# Shaping a minibinder for a bacterial MaoC-like domain

A protein surface that mixes aromatic rings, aliphatic patches and charged groups sets a binder a difficult task: it must cover the nonpolar parts without depriving the polar ones of partners. The site on this bacterial MaoC-like domain-containing protein was such a surface, with tryptophan, tyrosine, valine and leucine alongside histidine and residues of both charges.

Target sequence: MKQTDQRPGWRDYPQKYWQQVEDGEQLPGLELPIDYKRIVLNAASTWDWFPGHHNPEYARAQGQENIYASTILFHGVVDRLVTDWAGPRAFIVRRGIRMQQSVYPGDTLSAQGQVTRRYRDDAGSALADIEIELRTERGVCVPATVTARLPEQGDVE

Starting minibinder, 79 residues: SEARERAIARAAELAEKYPEYIDFPFDPDDLTEEGLARATTVAVQLYHAKRANPDLPEEMRDDIADAFALVMRALLLDP

Here is the predicted structure of the unmutated complex.
């Protein structure tokens, strides 16, 4: 047994187990303010220097309102929504997104998700399908889906 | 912020030093977040130019590294 430690570690994070998942379950939502810093730092983190992510003149010449978020930002937000709910032992097996509207500095990006089913696949994997929407003030900007594999109660770490 | 002002000032210097690789008018007096995004663009355009033209002076490599360092610092420290 470990000595008392006031600093939480990853083993202390809440964990969702597959048996606890219910069809129709809502994931805790999140909101993320989007500013110039977030858009440009996200581009830097992937070395994605497509000019729409940092050059306002280029973006406006293309007909965009401003510089705009890279697709990889949305994948990250989708993954975060799921893993915040599912815990550190969850594994995202699949994700899909569709880009409907750009996201610009000054937008607030909100994410909501709902479990559509809990099931086992043909290989016996313990899965949950989740439908997700990312939204701004203008409406849905990124509809998304995730399939997550979750640990089962009684599994070894 | 001071970090933002430094990054924008450096980008302005480099836009004047290497004007043939900067394809937009850089405004050194725009100290907004958008101005910092444009300073990032200056660093990126010089980076692409040096990659496309390896024979350009080695001094340009140092200038590019300096510009990126100032922009990244400003982005991380901006409130």
């Amino acid at each position: 047994m470990k000595q008392t430690d006031q600093r939480p570690g990853w083993r202390d994070y809440p964990q969702k187990y597959w048996q606890q998942v219910e069809d129709g379950e809502q994931l805790p939502g999140l909101e993320l303010p989007i500013d110039y810093k977030r858009i440009v730092l996200n581009a830097a983190s992937t070395w994605d220097w497509f000019p729409g992510h940092h050059n306002p003149e280029y973006a406006r010449a293309q007909g965009q309102e401003n510089i705009y978020a890279s697709t990889i930002l949305f994948h990250g937000v989708v993954d975060r929504l799921v893993t915040d709910w599912a815990g550190p032992r969850a594994f995202i097996v699949r994700r899909g997104i569709r880009m409907q509207q750009s996201v610009y500095p000054g937008d607030t990006l909100s994410a909501q998700g709902q479990v559509t089913r809990r099931y086992r696949d043909d290989a016996g994997s313990a899965l949950a399908d989740i439908e997700i929407e990312l939204r701004t003030e203008r409406g849905v900007c990124v509809p998304a889906t995730v399939t997550a594999r979750l640990p089962e109660q009684g599994d070894v770490e | 912020s001071e970090a933002r002002e430094r990054a924008i000032a450096r980008a302005a210097e480099l836009a004047e030093k290497y004007p043939e690789y900067i394809d937009f008018p850089f405004d050194p007096d725009d100290l907004t977040e958008e101005g910092l995004a444009r300073a990032t663009t200056v660093a990126v355009q010089l980076y692409h130019a040096k990659r496309a033209n390896p024979d350009l002076p080695e001094e340009m490599r140092d200038d590019i590294a300096d510009a990126f360092a100032l922009v990244m610092r400003a982005l991380l420290l901006d409130p």

The structures and binding effects described here were computed, so they are plausible estimates and not measurements. Each step introduced mutations into the template, the best design up to that point. The starting design met the target mainly through its second and third helices.

## 1. Y47R+L76A

With Y47R+L76A, the design was predicted to bind more weakly. In the template, Tyr47 of helix 2 lay against target Trp47 and hydrogen-bonded to it, while Leu76 of helix 3 touched target Leu41. The mutant could not be placed reliably, and lost nonpolar contact at either position may have been responsible.

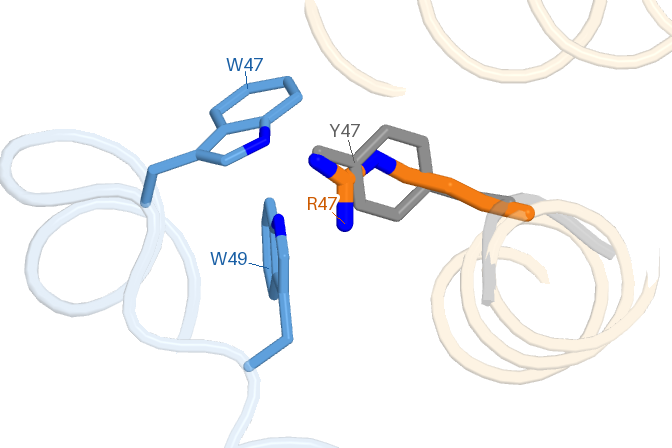
Binder mutation Y47R beside target Trp47 and Trp49, with the old side chain in gray, the new one in orange and target residues in blue. In every panel, a dashed line is a polar contact in that particular model; only those that persist from model to model count as bonds in the text.

## 2. R38Q+Y47D

Computed binding went down sharply with R38Q+Y47D. Binder Arg38, in helix 2, had rested on target Pro56 and formed a salt bridge with target Glu57, although it also lay near the target's like-charged Arg60. Glutamine cannot supply that charge, and aspartate is a poor substitute for an aromatic ring against tryptophan. No dependable complex emerged.

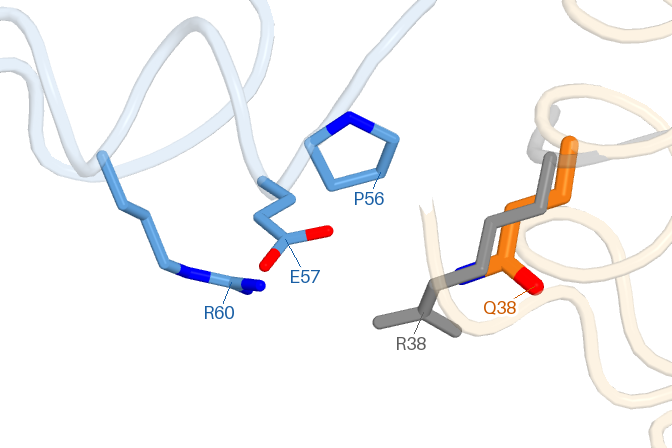
Binder mutation R38Q with target Pro56, Glu57 and Arg60.

## 3. F68L+L75K

F68L+L75K made the design much less likely to bind, by the model. On helix 3, Phe68 had contacted target Trp47 and Trp49, and Leu75 had covered target Lys37, Val40 and Leu41. The mutant's position was uncertain, but removing a ring and bringing a positive charge toward target Lys37 were both plausible costs.

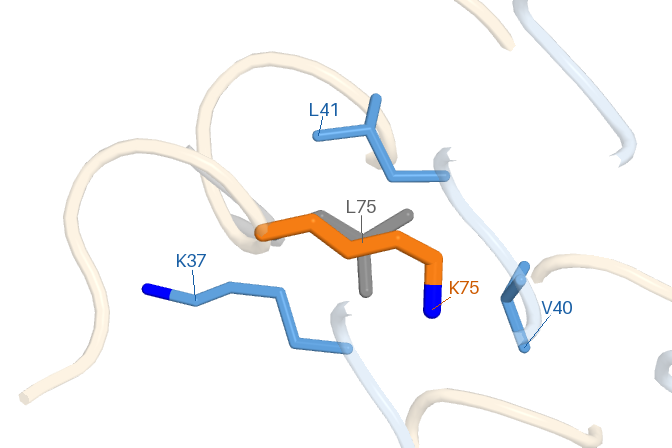
Binder mutation L75K with target Lys37, Val40 and Leu41.

## 4. F68Y+M72Y

The modelled interface deteriorated severely under F68Y+M72Y. Binder Met72, a helical turn from Phe68, had sat against the target's small Ala44. A rigid ring may not have fitted there, and a hydroxyl at binder position 68 may have been awkward beside the target tryptophans. Without a credible bound structure, both ideas remained conjecture.

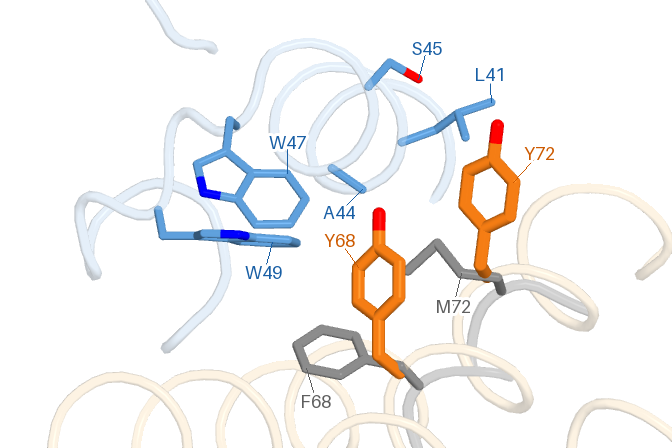
Binder mutations F68Y+M72Y among target Leu41, Ala44, Ser45, Trp47 and Trp49.

## 5. R38N+T41S

The R38N+T41S mutant was predicted to bind far more weakly and found no settled orientation. Binder Thr41, in helix 2, had hydrogen-bonded to the side chain and backbone of target His54 and touched target Asn55. Serine kept the hydroxyl but lacked the methyl group that may have positioned it, while asparagine removed the charge facing target Glu57.

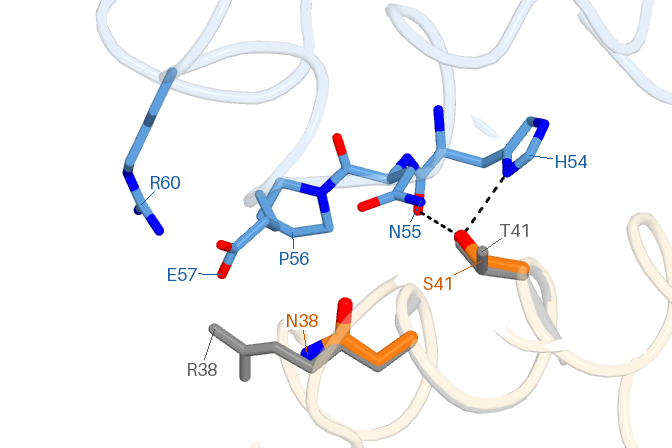
Binder mutations R38N+T41S with target His54, Asn55, Pro56, Glu57 and Arg60.

## 6. E34M+L75I

E34M+L75I sent computed binding steeply down. Binder Glu34, in helix 2, had lain against target Tyr36 and Pro56, with a hydrogen bond to the tyrosine and a salt bridge to target Arg60. Methionine could replace neither polar interaction, and isoleucine's branching may have altered the fit of helix 3. The predicted complex was too uncertain to inspect.

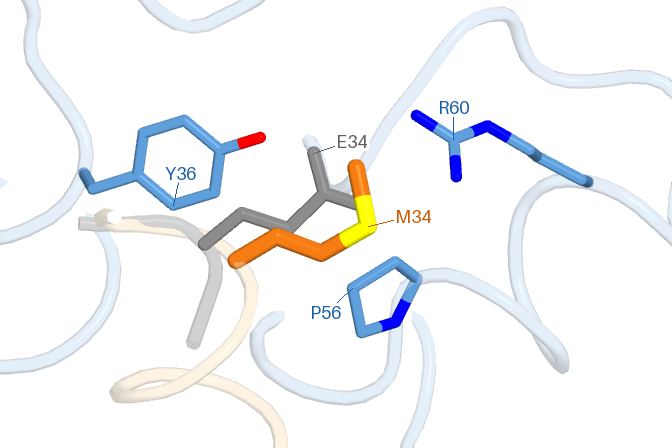
Binder mutation E34M with target Tyr36, Pro56 and Arg60.

## 7. E34F+R38K

By the model, E34F+R38K was far less likely to bind, and no trustworthy arrangement was found. Lysine preserved the positive charge available to target Glu57, though with a different shape, whereas phenylalanine left target Arg60 without its acidic partner. Like step 6, this suggested that hydrophobic bulk could not replace binder Glu34, although neither step isolated that position.

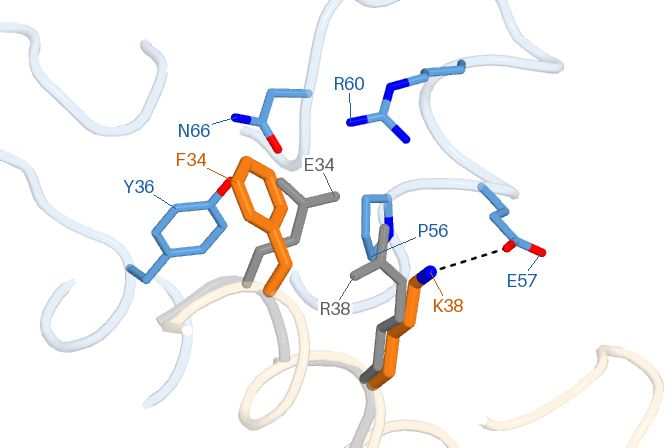
Binder mutations E34F+R38K near target Tyr36, Pro56, Glu57 and Arg60.

## 8. V44I+L76G

A large fall in computed binding followed V44I+L76G. Binder Val44, in helix 2, had fitted against target Trp49 and His54, where an extra carbon may have caused crowding. Glycine removed the side chain that had reached target Leu41, and it also tends to loosen helices. The binding mode was left unresolved.

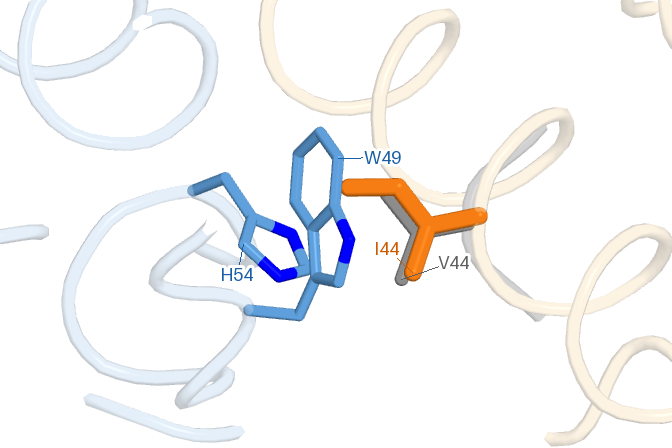
Binder mutation V44I with target Trp49 and His54.

## 9. M72L

M72L alone was predicted to bind more weakly, so the starting design remained the template. Leucine is hydrophobic like methionine, but it is branched and less adaptable. The flexible chain may have suited the space over target Ala44 better, although the mutant gave no reliable geometry to confirm this.

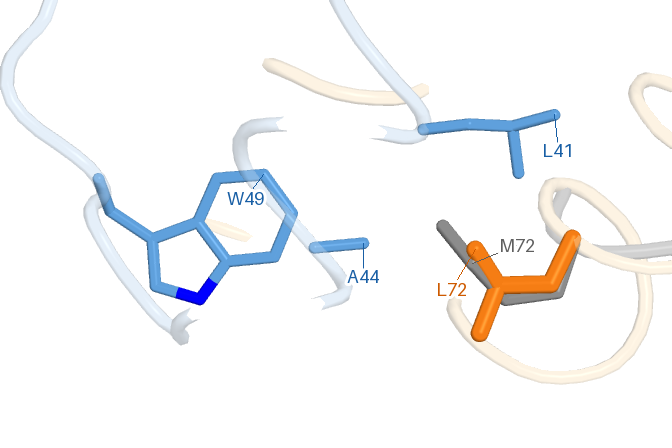
Binder mutation M72L with target Leu41, Ala44 and Trp49.

## 10. R4L

Computed binding went up with R4L, and this mutant became the template. Neither side chain at this helix 1 position made lasting contact with the target. Elsewhere, binder Glu34 no longer lay close to the like-charged target Glu57, and binder Ala37 lost contact with target Tyr36. These peripheral shifts did not clearly explain the gain.

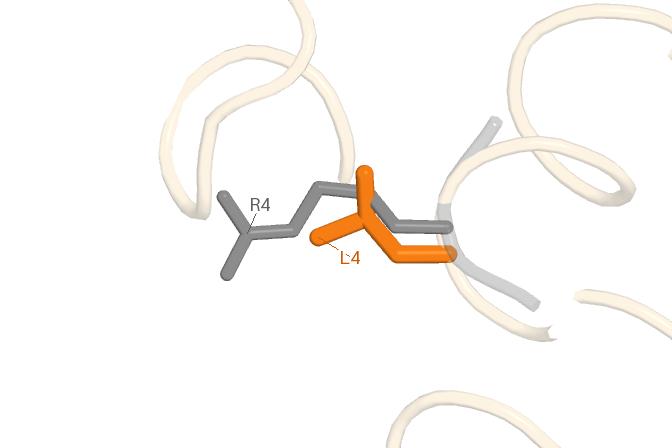
Binder mutation R4L, with no target residue near enough to be drawn.

## 11. D55E+L75Y

The modelled interface improved with D55E+L75Y, and both mutations were carried forward. Binder Tyr75 covered target Lys37, Val40 and Leu41 as leucine had, while binder Met72 took over from Leu76 in contacting target Leu41. Binder position 55, in a loop, made no persistent contact before or after. The broader ring was the likelier cause, but it was not tested alone.

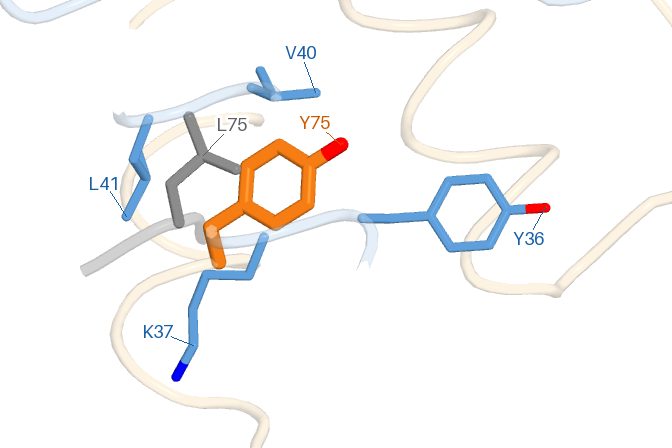
Binder mutation L75Y with target Tyr36, Lys37, Val40 and Leu41.

## 12. A37S

A37S left computed binding essentially unchanged and was not retained. Binder Ala37, in helix 2, touched target Tyr36 in this template. Serine kept that contact and added a hydrogen bond to the backbone of target His54. The new bond may only have repaid the cost of taking a hydroxyl out of water.

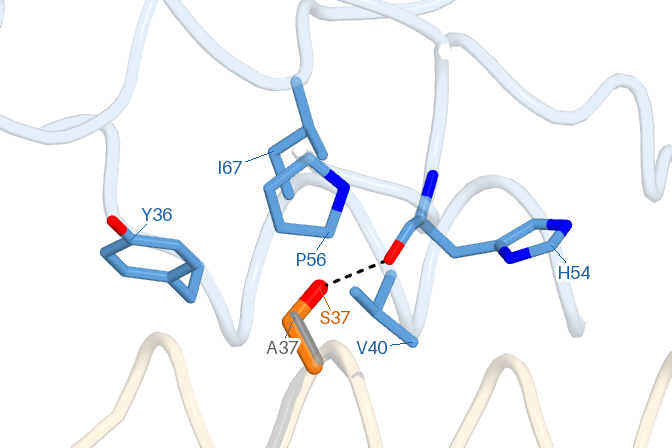
Binder mutation A37S among target Tyr36, Val40, His54, Pro56 and Ile67.

## 13. D23L+L76A

D23L+L76A was less likely to bind, by the model. Binder Asp23, in a loop, had grazed target Asn55, whereas leucine made no consistent contact. Binder Leu76 had brushed target Leu41, and alanine only just reached target Lys37. Binder Pro25 and Tyr75 gained contacts with target Glu57 and Tyr36, respectively, so the contacts offered no clear reason for the decline.

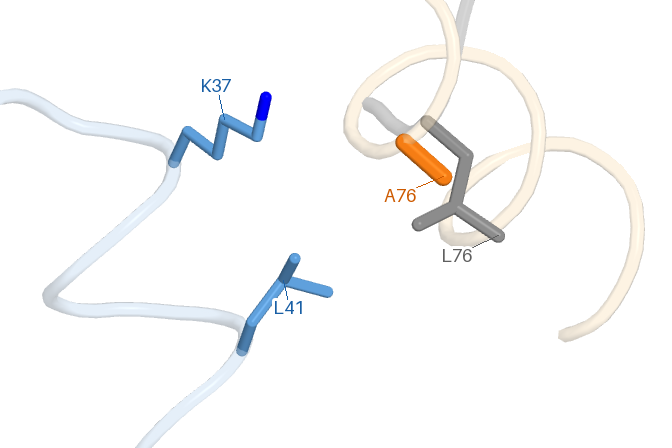
Binder mutation L76A with target Lys37 and Leu41.

## 14. E34I+A37K

With E34I+A37K the modelled interface deteriorated greatly, and the binder could not be located with confidence. Isoleucine lacked the carboxylate that had engaged target Tyr36 and Arg60. Lysine put a long, charged chain where alanine and serine had both fitted against target Tyr36, which may have added crowding.

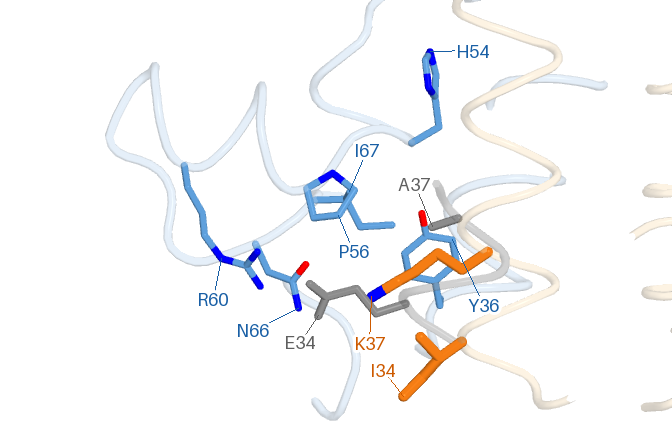
Binder mutations E34I+A37K near target Tyr36, His54, Pro56 and Arg60.

## 15. E34D

Computed binding went down with E34D. Binder Asp34 retained the hydrogen bond to target Tyr36 and the salt bridge to target Arg60. However, binder Arg38 and Thr40 lost their packing against target Glu57 and Val40, respectively, while binder Phe24 reached target Glu57 and binder Tyr75 reached target Tyr36. The shorter acid may have kept its partners by shifting helix 2 into a poorer fit.

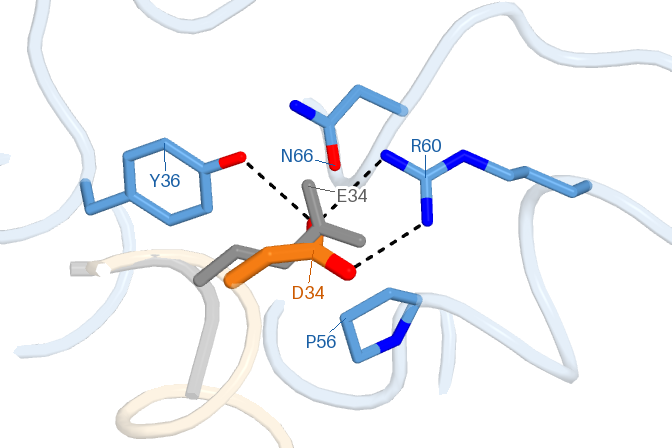
Binder mutation E34D with target Tyr36, Pro56, Arg60 and Asn66.

## 16. R38Q+Q45D

The design carrying R38Q+Q45D was predicted to bind much more weakly, with no convincing bound arrangement. It lost the charge that paired with target Glu57 and gained an acid in helix 2, where Gln45 had skimmed target Asn55. Every replacement of binder Arg38 so far had fared badly, though always alongside another mutation.

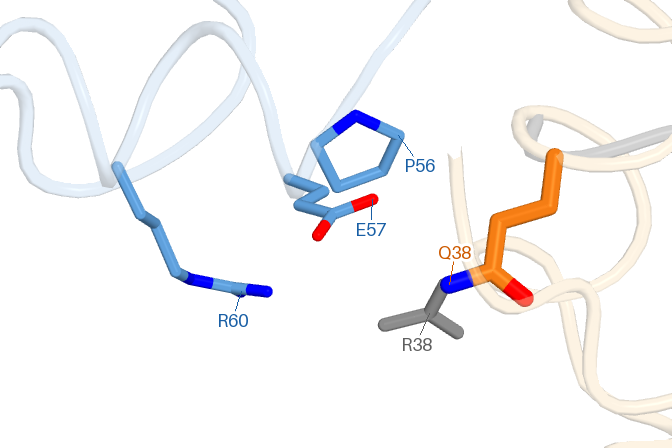
Binder mutation R38Q beside target Pro56, Glu57 and Arg60.

## 17. H48Q+Y75W

The H48Q+Y75W mutant was predicted to bind more tightly and became the template. Binder Trp75 kept the contacts with target Lys37, Val40 and Leu41 and extended to target Tyr36. Its backbone also hydrogen-bonded to target Lys37, replacing a bond from the backbone of binder Asp78. Position 48 of helix 2 only grazed target Trp49 in either form. The large indole probably helped, though a contribution from H48Q could not be excluded.

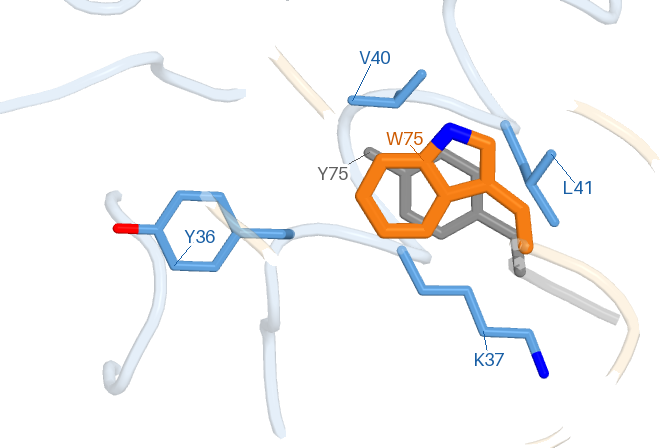
Binder mutation Y75W with target Tyr36, Lys37, Val40 and Leu41.

## 18. E58D

E58D made no appreciable difference to computed binding, and the template was kept. Neither acid at this helix 3 position engaged the target steadily, so shortening the side chain while preserving its charge presumably left the interface undisturbed.

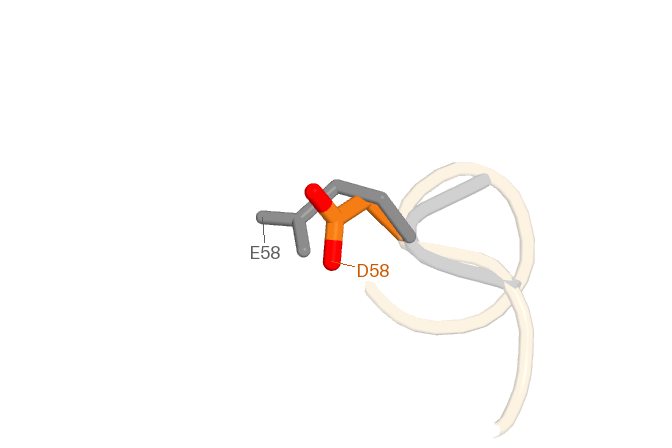
Binder mutation E58D, with no target residue within drawing range.

## 19. D23H+F68Y

D23H+F68Y made binding less likely, by the model, and was discarded. Binder Tyr68 still lay against target Trp47 and Trp49, but binder position 23 lost its faint contact with target Asn55, and binder Thr40 parted from target Val40. As in step 4, the added hydroxyl may have been unwelcome, although F68Y was never examined alone.

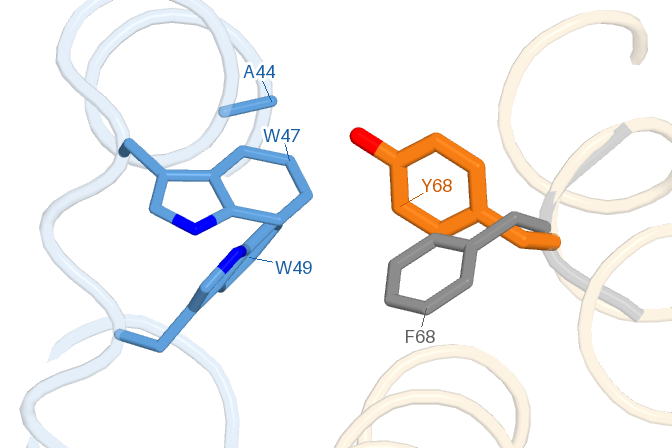
Binder mutation F68Y with target Ala44, Trp47 and Trp49.

## The resulting design

The best design came from step 17 and differed from the start by R4L+H48Q+D55E+L75W. It was predicted to bind far more tightly than the starting design, and its interface was modelled with confidence.

Final sequence: SEALERAIARAAELAEKYPEYIDFPFDPDDLTEEGLARATTVAVQLYQAKRANPELPEEMRDDIADAFALVMRAWLLDP

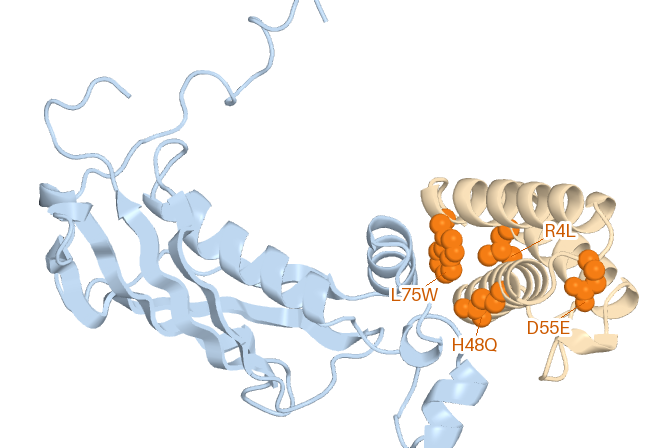
The whole final complex, with the target in pale blue, the binder in pale orange and the side chains that differ from the start as orange spheres.

## What the predictions favored

On binder helix 2, the predictions favored the original polar pattern. Glu34 engaged target Tyr36 and Arg60, and its length appeared to matter, since even aspartate fell short. Binder Arg38 paired with target Glu57, and binder Thr41 hydrogen-bonded to target His54. Around them, the binder's Glu33 rested on target Tyr36, its compact Thr40 and Val44 met target Trp49, and its Tyr47 offered both a ring and a hydrogen bond to target Trp47. Alanine and serine served about equally at binder position 37.

On helix 3, the predictions favored hydrophobic side chains of particular shapes: Phe68 against the target tryptophans, a flexible Met72 beside target Leu41, and a large aromatic at position 75, with tryptophan spanning target Tyr36, Lys37, Val40 and Leu41. Leucine at binder position 4 also helped, for reasons the contacts did not reveal.

The clearest mutations to avoid were E34D and M72L, each of which lowered computed binding by itself despite looking conservative. Paired mutations argued less directly against a nonpolar residue at binder position 34, charges at 37, 47 or 75, replacement of Arg38, Thr41, Val44 or Phe68, and truncation of Leu76.